# Minibinder design against glucosyltransferase-Si

Glucosyltransferase-Si is a Streptococcus mutans enzyme that makes glucans from sucrose. The sequence used here may represent a single domain.

Target sequence: GEWFLFDHNGIAVTGTRVVNGQRLYFKSNGVQAKGELITERKGRIKYYDPNSGNEVRNRYVRTSSGNWYYFGNDGYALIGWHVVEGRRVYFDENGIYRYASHDQRNHWDYDYRRDFGRGSSSGIRFRYSRNGFFDNFFRF

Starting minibinder, 63 residues: MPKLAAEIELNGKLVGKAYDDGIVYLEDTKEARDSVSEIIRELARAFKKDLGLNVKEFMVRFQ

Predicted complex (target, then binder):
């Protein structure tokens, strides 16, 4: 299933949020980005780890399309000529490593979205776990 | 292994489970999506009132 983050007022978070020391990203539909490239409004690109969802920094990433990217200390894909780990390397306008030039596609897919409604319910109950047993309830 | 902190009921029906690393709704339904905002608000209040926990944000997954 897809992951979301809600604040304590019940509002879904979008954009970058630090959760338990991890820099996570929630797309405009609220779904957490994992294993995908995210293009920000200024055309700059970030990547989020497919397992942890953490913002990738200071390492190379090979995406499922087979393309290589390098994400710098600020989490953005490098573009143009850079010195990375002691080597002079070139990344094209899409952030793709071109040391052995190949034509590459670069695309993102935001086709699925879900809206979150606002409801009112007095029937909401929570049962707390205590010592491995449920022996307490509370109501609103 | 995530540890279960609470079960969430709506109108007598178990709809979700709150773990120490996030909340899992048992079904991804329109009703679940429509109620989640209020359920989170009430859970935050209940955790503070009943357990003394000041939880500011909740990770949520719909199964």
């Amino acid at each position: 299933g897809e992951w979301f983050l809600f604040d304590h007022n019940g509002i879904a978070v979008t954009g970058t949020r630090v959760v338990n020391g991890q820099r996570l990203y929630f797309k405009s539909n609220g779904v957490q980005a994992k294993g995908e490239l995210i293009t920000e409004r200024k055309g700059r690109i970030k990547y989020y780890d497919p397992n942890s969802g953490n913002e990738v920094r200071n390492r190379y990433v090979r995406t499922s399309s087979g393309n290589w990217y390098y994400f710098g200390n600020d989490g953005y894909a490098l573009i143009g000529w850079h010195v990375v780990e002691g080597r002079r390397v070139y990344f094209d306008e899409n952030g793709i490593y071109r040391y052995a030039s190949h034509d590459q596609r670069n695309h993102w897919d935001y086709d699925y979205r879900r809206d979150f409604g606002r409801g009112s319910s007095s029937g909401i109950r929570f049962r707390y776990s205590r010592n491995g047993f449920f022996d307490n309830f509370f109501r609103f | 292994m995530p540890k279960l902190a609470a079960e969430i009921e709506l109108n007598g029906k178990l709809v979700g489970k709150a773990y120490d690393d996030g909340i899992v709704y048992l079904e991804d339904t329109k009703e679940a999506r429509d109620s989640v905002s209020e359920i989170i608000r009430e859970l935050a209040r209940a955790f503070k009132k009943d357990l003394g926990l000041n939880v500011k944000e909740f990770m949520v997954r719909f199964q």

The site included the target's N-terminal strand, from Trp3 to Phe6, and the following loop, from Asp7 to Gly10. In the starting model, binder strand 4 paired with that strand, with helix 1 alongside. Binder strand 1 and parts of the helix also met the target's C-terminal stretch.

Every structure and binding effect described here was computed, not measured. A script chose the changes and applied each set to the running best.

## Strand 4 and the surrounding surface

The bottom line on S35K, M59L and R61K was greatly improved predicted binding. On strand 4, Leu59 kept methionine's contacts with target Trp3, Leu5 and Phe26, and Lys61 kept arginine's with target Gly1 and Trp3. Helix position 35 had no steady partner before or after. Binder Ile23 and Tyr25 newly reached target Trp3, while binder Arg33 left target Phe4. A closer fit around the tryptophan may have helped, but no single change could be credited. This variant became the running best.

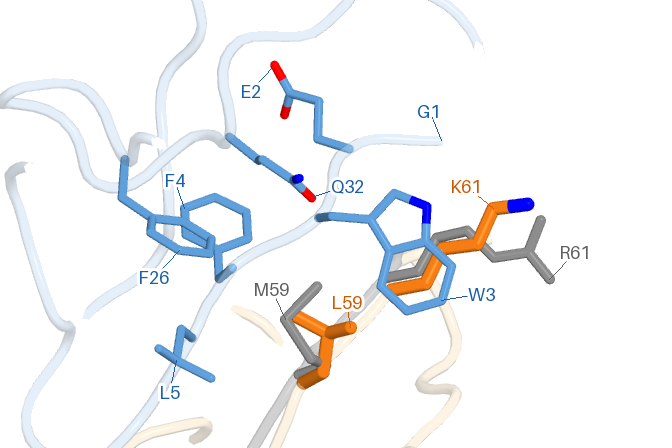
M59L and R61K near target Trp3, Leu5 and Phe26, with old side chains gray, new ones orange and target residues blue. In every panel, a dashed line is a polar contact in that particular model; a bond that most other predictions lack is treated as absent in the text.

A6L, L43V and F62Q gave a far worse predicted binder, which could not be placed reliably on the target. In the running best, Ala6 on strand 1 and Leu43 on the helix had no steady target contacts, whereas Phe62 lay against target Phe4 and shared a backbone hydrogen bond with target Glu2. Polar glutamine may have suited that aromatic neighbour poorly, or the other changes may have disturbed the binder's fold.

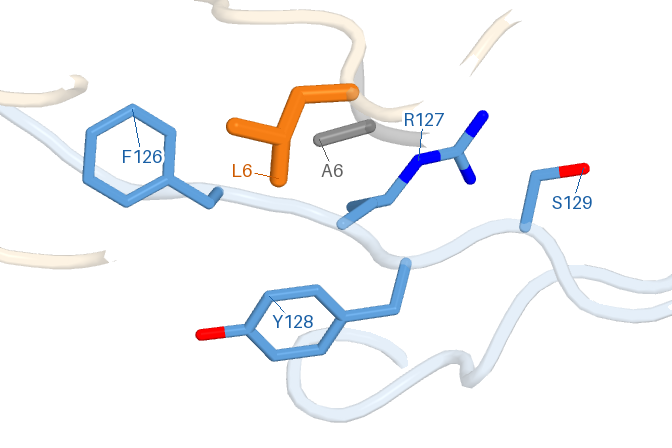
A6L laid onto the earlier pose, near target Phe126, Arg127 and Tyr128.

Grafting A5Y, K35A and D50N onto the running best left its modelled grip about the same. On strand 1, Tyr5 reached target Phe138 where alanine had no partner, and helix positions 35 and 50 stayed unengaged. Binder Glu7 and Glu42 gained contacts with target Phe137 and Phe140, respectively. These additions along the target's tail brought no evident net benefit, and the variant was dropped.

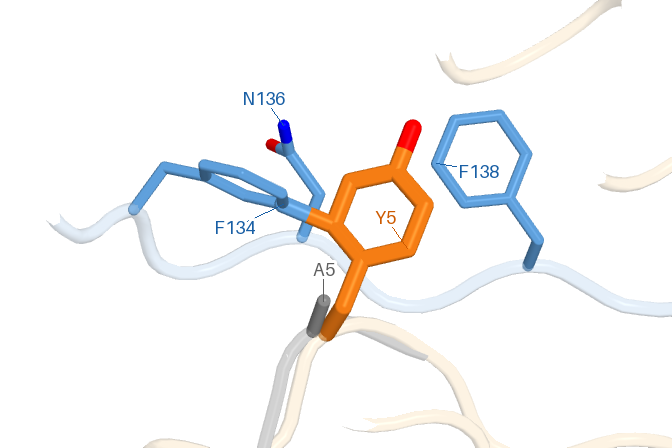
A5Y near target Phe134, Asn136 and Phe138, with the old binder laid onto the new pose.

Following F62L, the complex showed essentially unchanged predicted binding. Leucine preserved both the backbone bond to target Glu2 and the contact with target Phe4, and binder Glu42 picked up target Phe140. This end of strand 4 apparently did not need an aromatic ring. The running best retained Phe62.

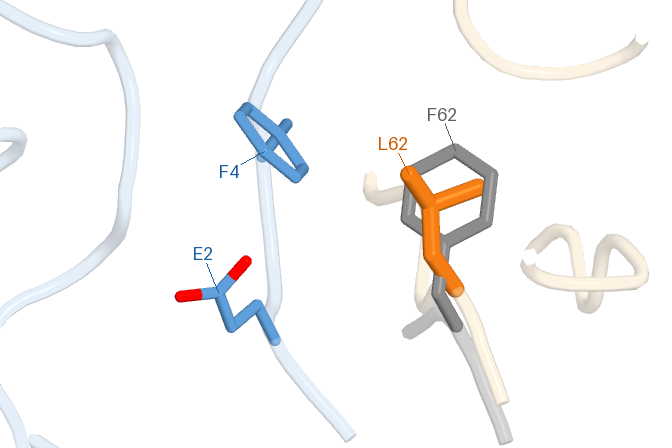
F62L beside target Glu2 and Phe4.

For S37F, L59V and V60R, the bottom line was much poorer predicted binding, with no dependable pose. Binder Ser37 had hydrogen-bonded to the backbone of target Gly10, and binder Leu59 had covered the patch around target Leu5. Binder Val60 had paired its backbone with target Phe4 and rested against target Phe6. A bulky ring at 37 or a long, charged chain at 60 could have crowded the interface, while valine at 59 offered less reach.

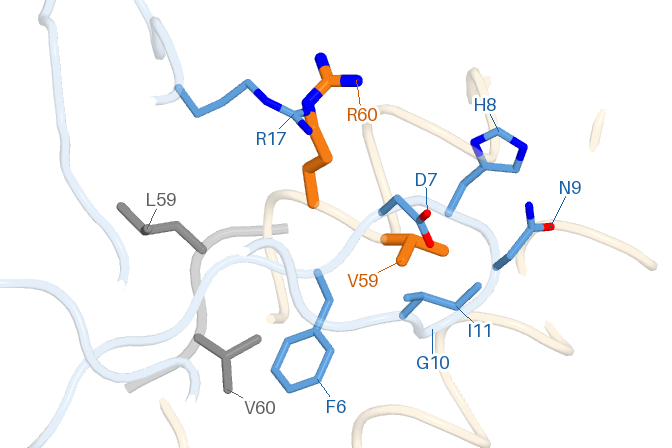
L59V and V60R laid onto the earlier pose, with target Phe6, Asp7, His8 and Arg17.

## The loop before strand 4 and its neighbours

V55D made a better predicted binder. Valine in this binder loop had only grazed target His8, whereas aspartate lay against it and formed a hydrogen bond. Binder Lys56 lost its backbone bond to the same histidine. A carboxylate is a natural partner for histidine's polar ring, which plausibly made the exchange worthwhile. This variant became the running best.

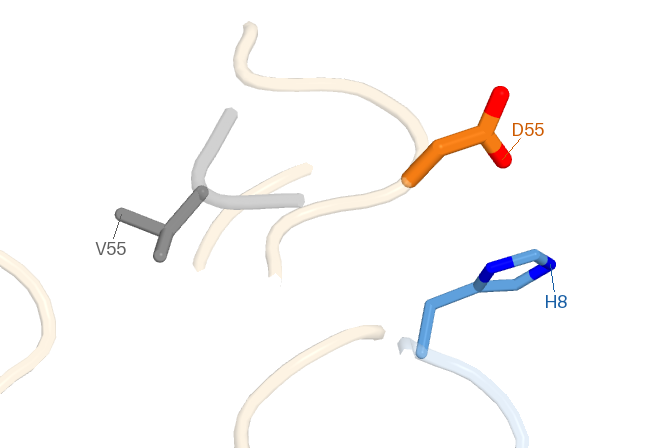
V55D beside target His8, with the old binder laid onto the new pose.

Adding R41V, K56F and L59P to the running best sharply loosened its predicted grip and left its placement uncertain. Helix residue Arg41 had leaned on target Asn9, binder Lys56 had brushed target Asp7 and His8, and binder Leu59 had sat on the hydrophobic patch. Proline lacks a backbone NH and tends to distort strands, making it a likely cause, though it was not tested alone.

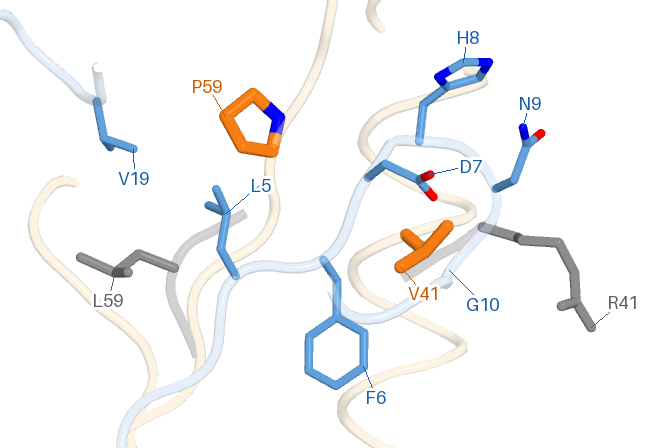
L59P and R41V laid onto the earlier pose, near target Leu5, Phe6 and Asn9.

After I23M, Y25N and K56M, the complex showed impaired predicted binding and a shifted pose. On strand 3, Met23 still touched target Trp3, but Asn25 lost the contact tyrosine had made there. Binder Met56 formed a backbone bond to target His8, and binder Lys61 left target Gly1. Uncovering part of the tryptophan may have cost more than the recovered bond supplied.

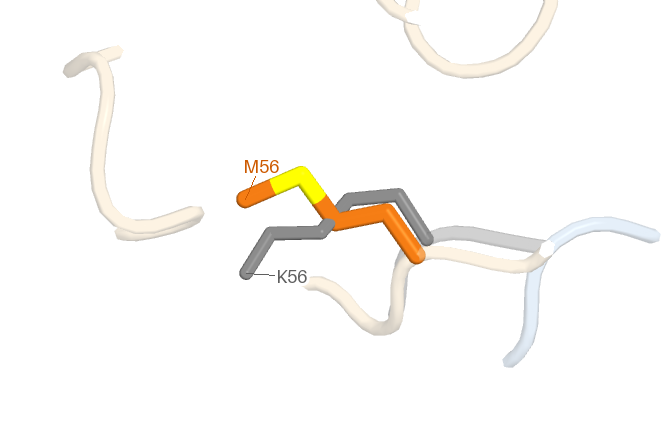
K56M, with the old binder laid onto the new pose and no target residue near enough to draw.

The verdict on D50N, D55V and L59M was poorer computed binding. Binder Val55 gave up aspartate's hydrogen bond to target His8, and the backbone bond from binder Lys56 returned. Binder Met59 touched the same residues as leucine, position 50 remained unengaged, and binder Ser37 lost its close packing against target Gly10. Since V55D had helped on its own, reversing it was the simplest explanation.

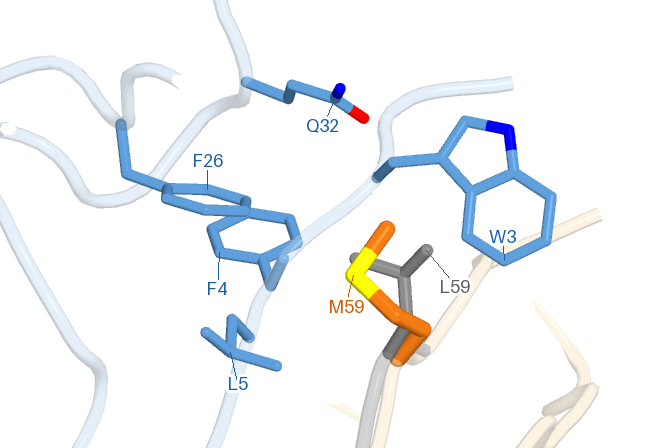
L59M among target Trp3, Leu5 and Phe26.

V36F, D55T and L59F produced a far worse predicted binder, and the pose moved. On the helix, Phe36 touched target Phe4 as well as Phe6. Binder Thr55 only skimmed target His8, whose backbone bond with binder Lys56 reappeared. Binder Phe59 kept target Trp3 and Leu5 but traded Phe26 for Val19 and Leu24. The larger rings may have displaced the binder, compounding the loss of aspartate.

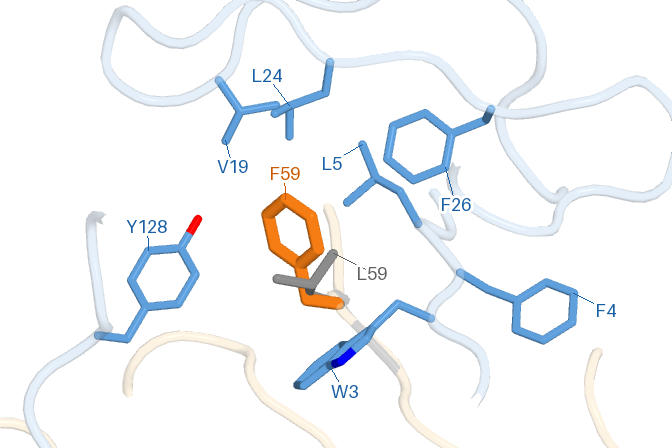
L59F near target Trp3, Leu5, Val19 and Leu24, with the old binder laid onto the new pose.

Grafting R33I, R41K and E57V onto the running best loosened its modelled grip. Salt bridges disappeared between binder Arg33 and target Glu2, and between binder Glu57 and target Arg17. Binder Val57 still touched target Leu5 and Asp7, binder Lys41 still met target Asn9, and binder Lys56 regained its backbone bond. With that packing preserved, the missing charge pairs were the likeliest cause, although neither was isolated.

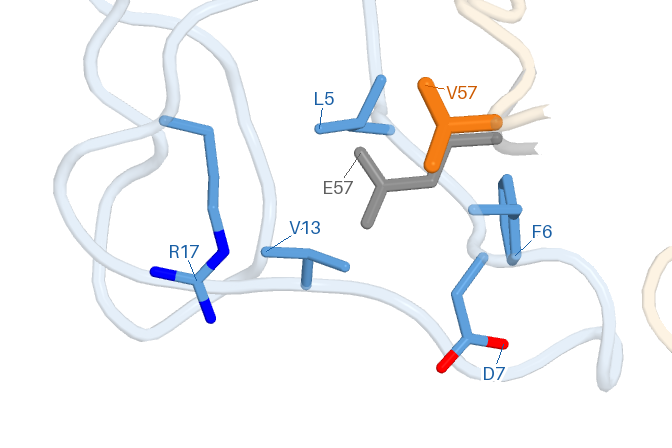
E57V near target Leu5, Asp7 and Arg17.

## Helix 1 and strand 4 around target Phe4 and Phe6

Following V60A, predicted binding was severely impaired, and no reliable complex emerged. Alanine could in principle make valine's backbone bond to target Phe4, so the loss pointed to the side chain. Removing two methyl groups probably left a gap beside target Phe6 or within the binder itself.

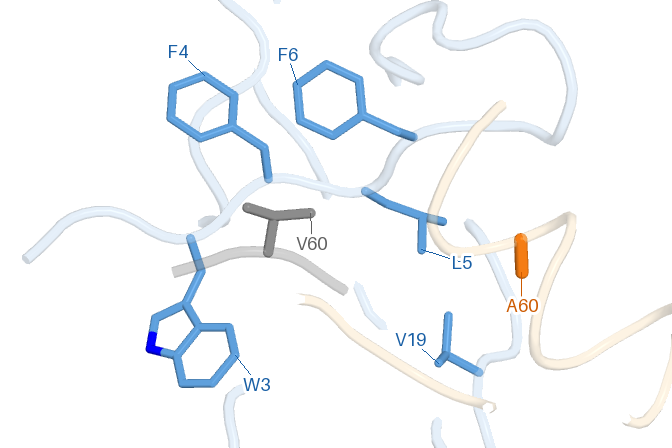
V60A laid onto the earlier pose, near target Phe4, Leu5 and Phe6.

The bottom line on R33Y, V60A and K61R was far poorer predicted binding, without a trustworthy pose. Tyrosine could not replace the salt bridge to target Glu2, while arginine at 61 restored the starting residue beside target Gly1 and Trp3. V60A alone had already caused a similar loss, so this variant revealed little about its companions.

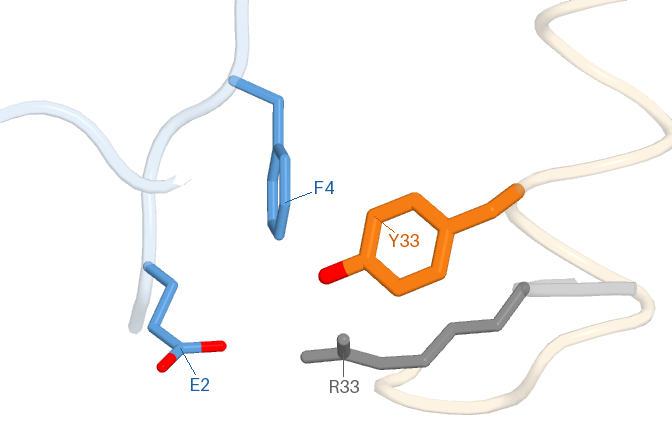
R33Y laid onto the earlier pose, beside target Glu2 and Phe4.

F58M, K61S and F62Y yielded a much worse predicted binder whose position was unresolved. All lay on strand 4, where Phe58 had paired its backbone with target Phe6, Lys61 had flanked target Trp3, and Phe62 had met target Phe4. Methionine might have supported the strand less well, serine offered less surface, and tyrosine added a hydroxyl to a nonpolar contact. These possibilities could not be separated.

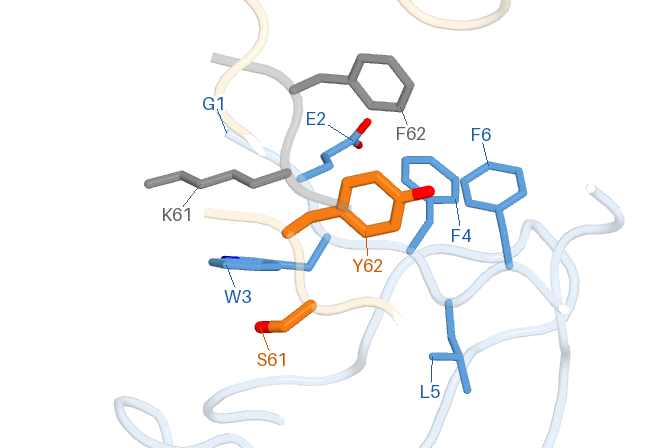
K61S and F62Y laid onto the earlier pose, along target Gly1 through Phe6.

Introducing I40V into the running best greatly weakened its predicted grip, leaving no convincing bound arrangement. Ile40 had extended from the helix to target Phe6 and Gly10. Valine is just one carbon smaller and also hydrophobic, which suggested that exact reach mattered here.

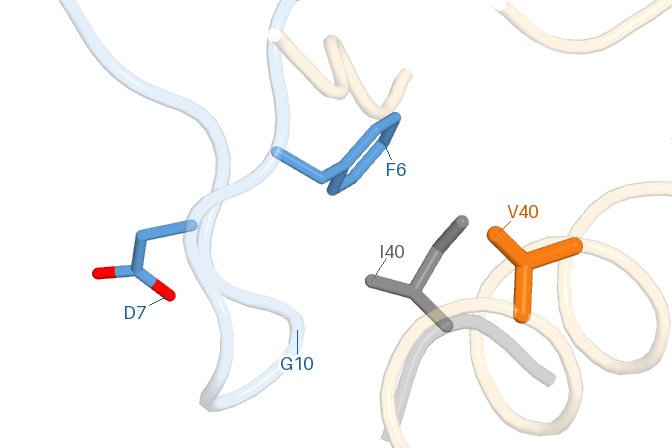
I40V laid onto the earlier pose, near target Phe6, Asp7 and Gly10.

With V36W, the complex showed strongly impaired predicted binding. Tryptophan on the helix touched target Phe6 as valine had, and binder Glu38, Glu42 and Phe62 gained contacts with target Phe140, Phe138 and Phe6, respectively. The contacts did not explain the loss. Excess bulk was a possibility, consistent with the earlier variant containing V36F.

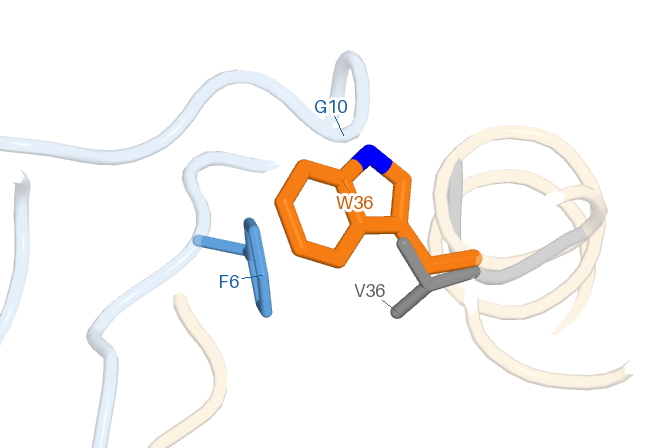
V36W near target Phe6 and Gly10, with the old binder laid onto the new pose.

For V60I, the result was much poorer predicted binding, and the binder could not be positioned with confidence. Isoleucine kept valine's branching and hydrophobicity but added a carbon at the position facing target Phe6. Together with the alanine and arginine variants, this suggested a space closely matched to valine.

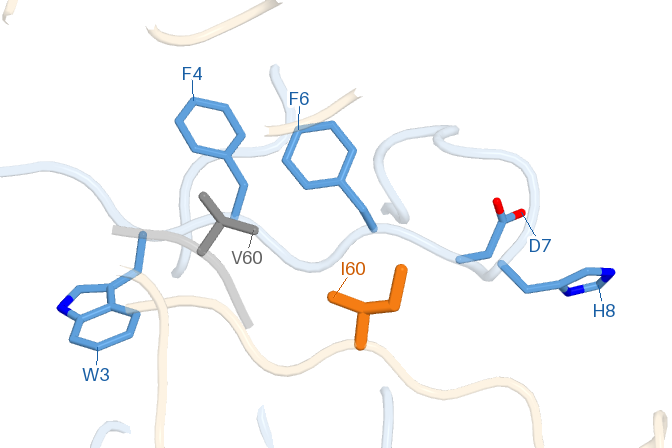
V60I laid onto the earlier pose, near target Trp3, Phe4 and Phe6.

## The whole interface

The overall best design carried S35K, V55D, M59L and R61K. It was predicted to bind far better than the start, with a confidently modelled interface.

Final sequence: MPKLAAEIELNGKLVGKAYDDGIVYLEDTKEARDKVSEIIRELARAFKKDLGLNDKEFLVKFQ

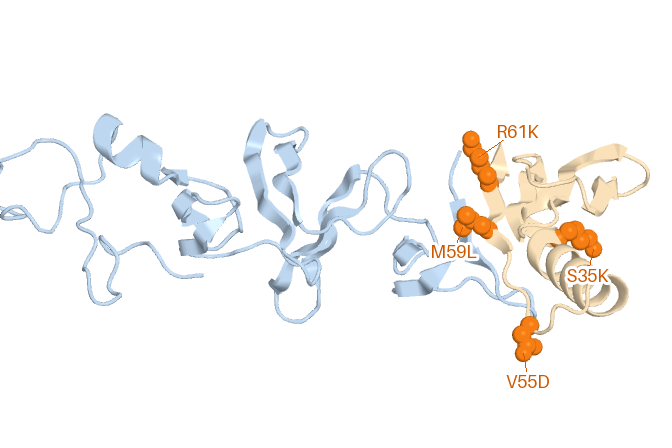
The final complex, with the target pale blue, the binder pale orange and side chains that differ from the start as orange spheres.

The predictions favored a binder whose strand 4 paired, through the backbone of positions 58, 60 and 62, with target Phe6, Phe4 and Glu2. The clearest side-chain preferences surrounded target Phe6, where binder Val36, Ile40 and Val60 supplied closely sized aliphatic groups. Position 62 accepted phenylalanine or leucine. Around target Trp3, the favored binder set was Ile23, Tyr25, Leu59 and Lys61, though that evidence came from combined changes.

At the polar edges, the predictions favored binder Asp55 opposite target His8 and, less certainly, binder Arg33 and Glu57 opposite target Glu2 and Arg17. They argued against resizing position 60, shortening 40 or placing large rings at 36, and probably against proline in strand 4. Extra contacts with the target's C-terminal tail brought no predicted advantage.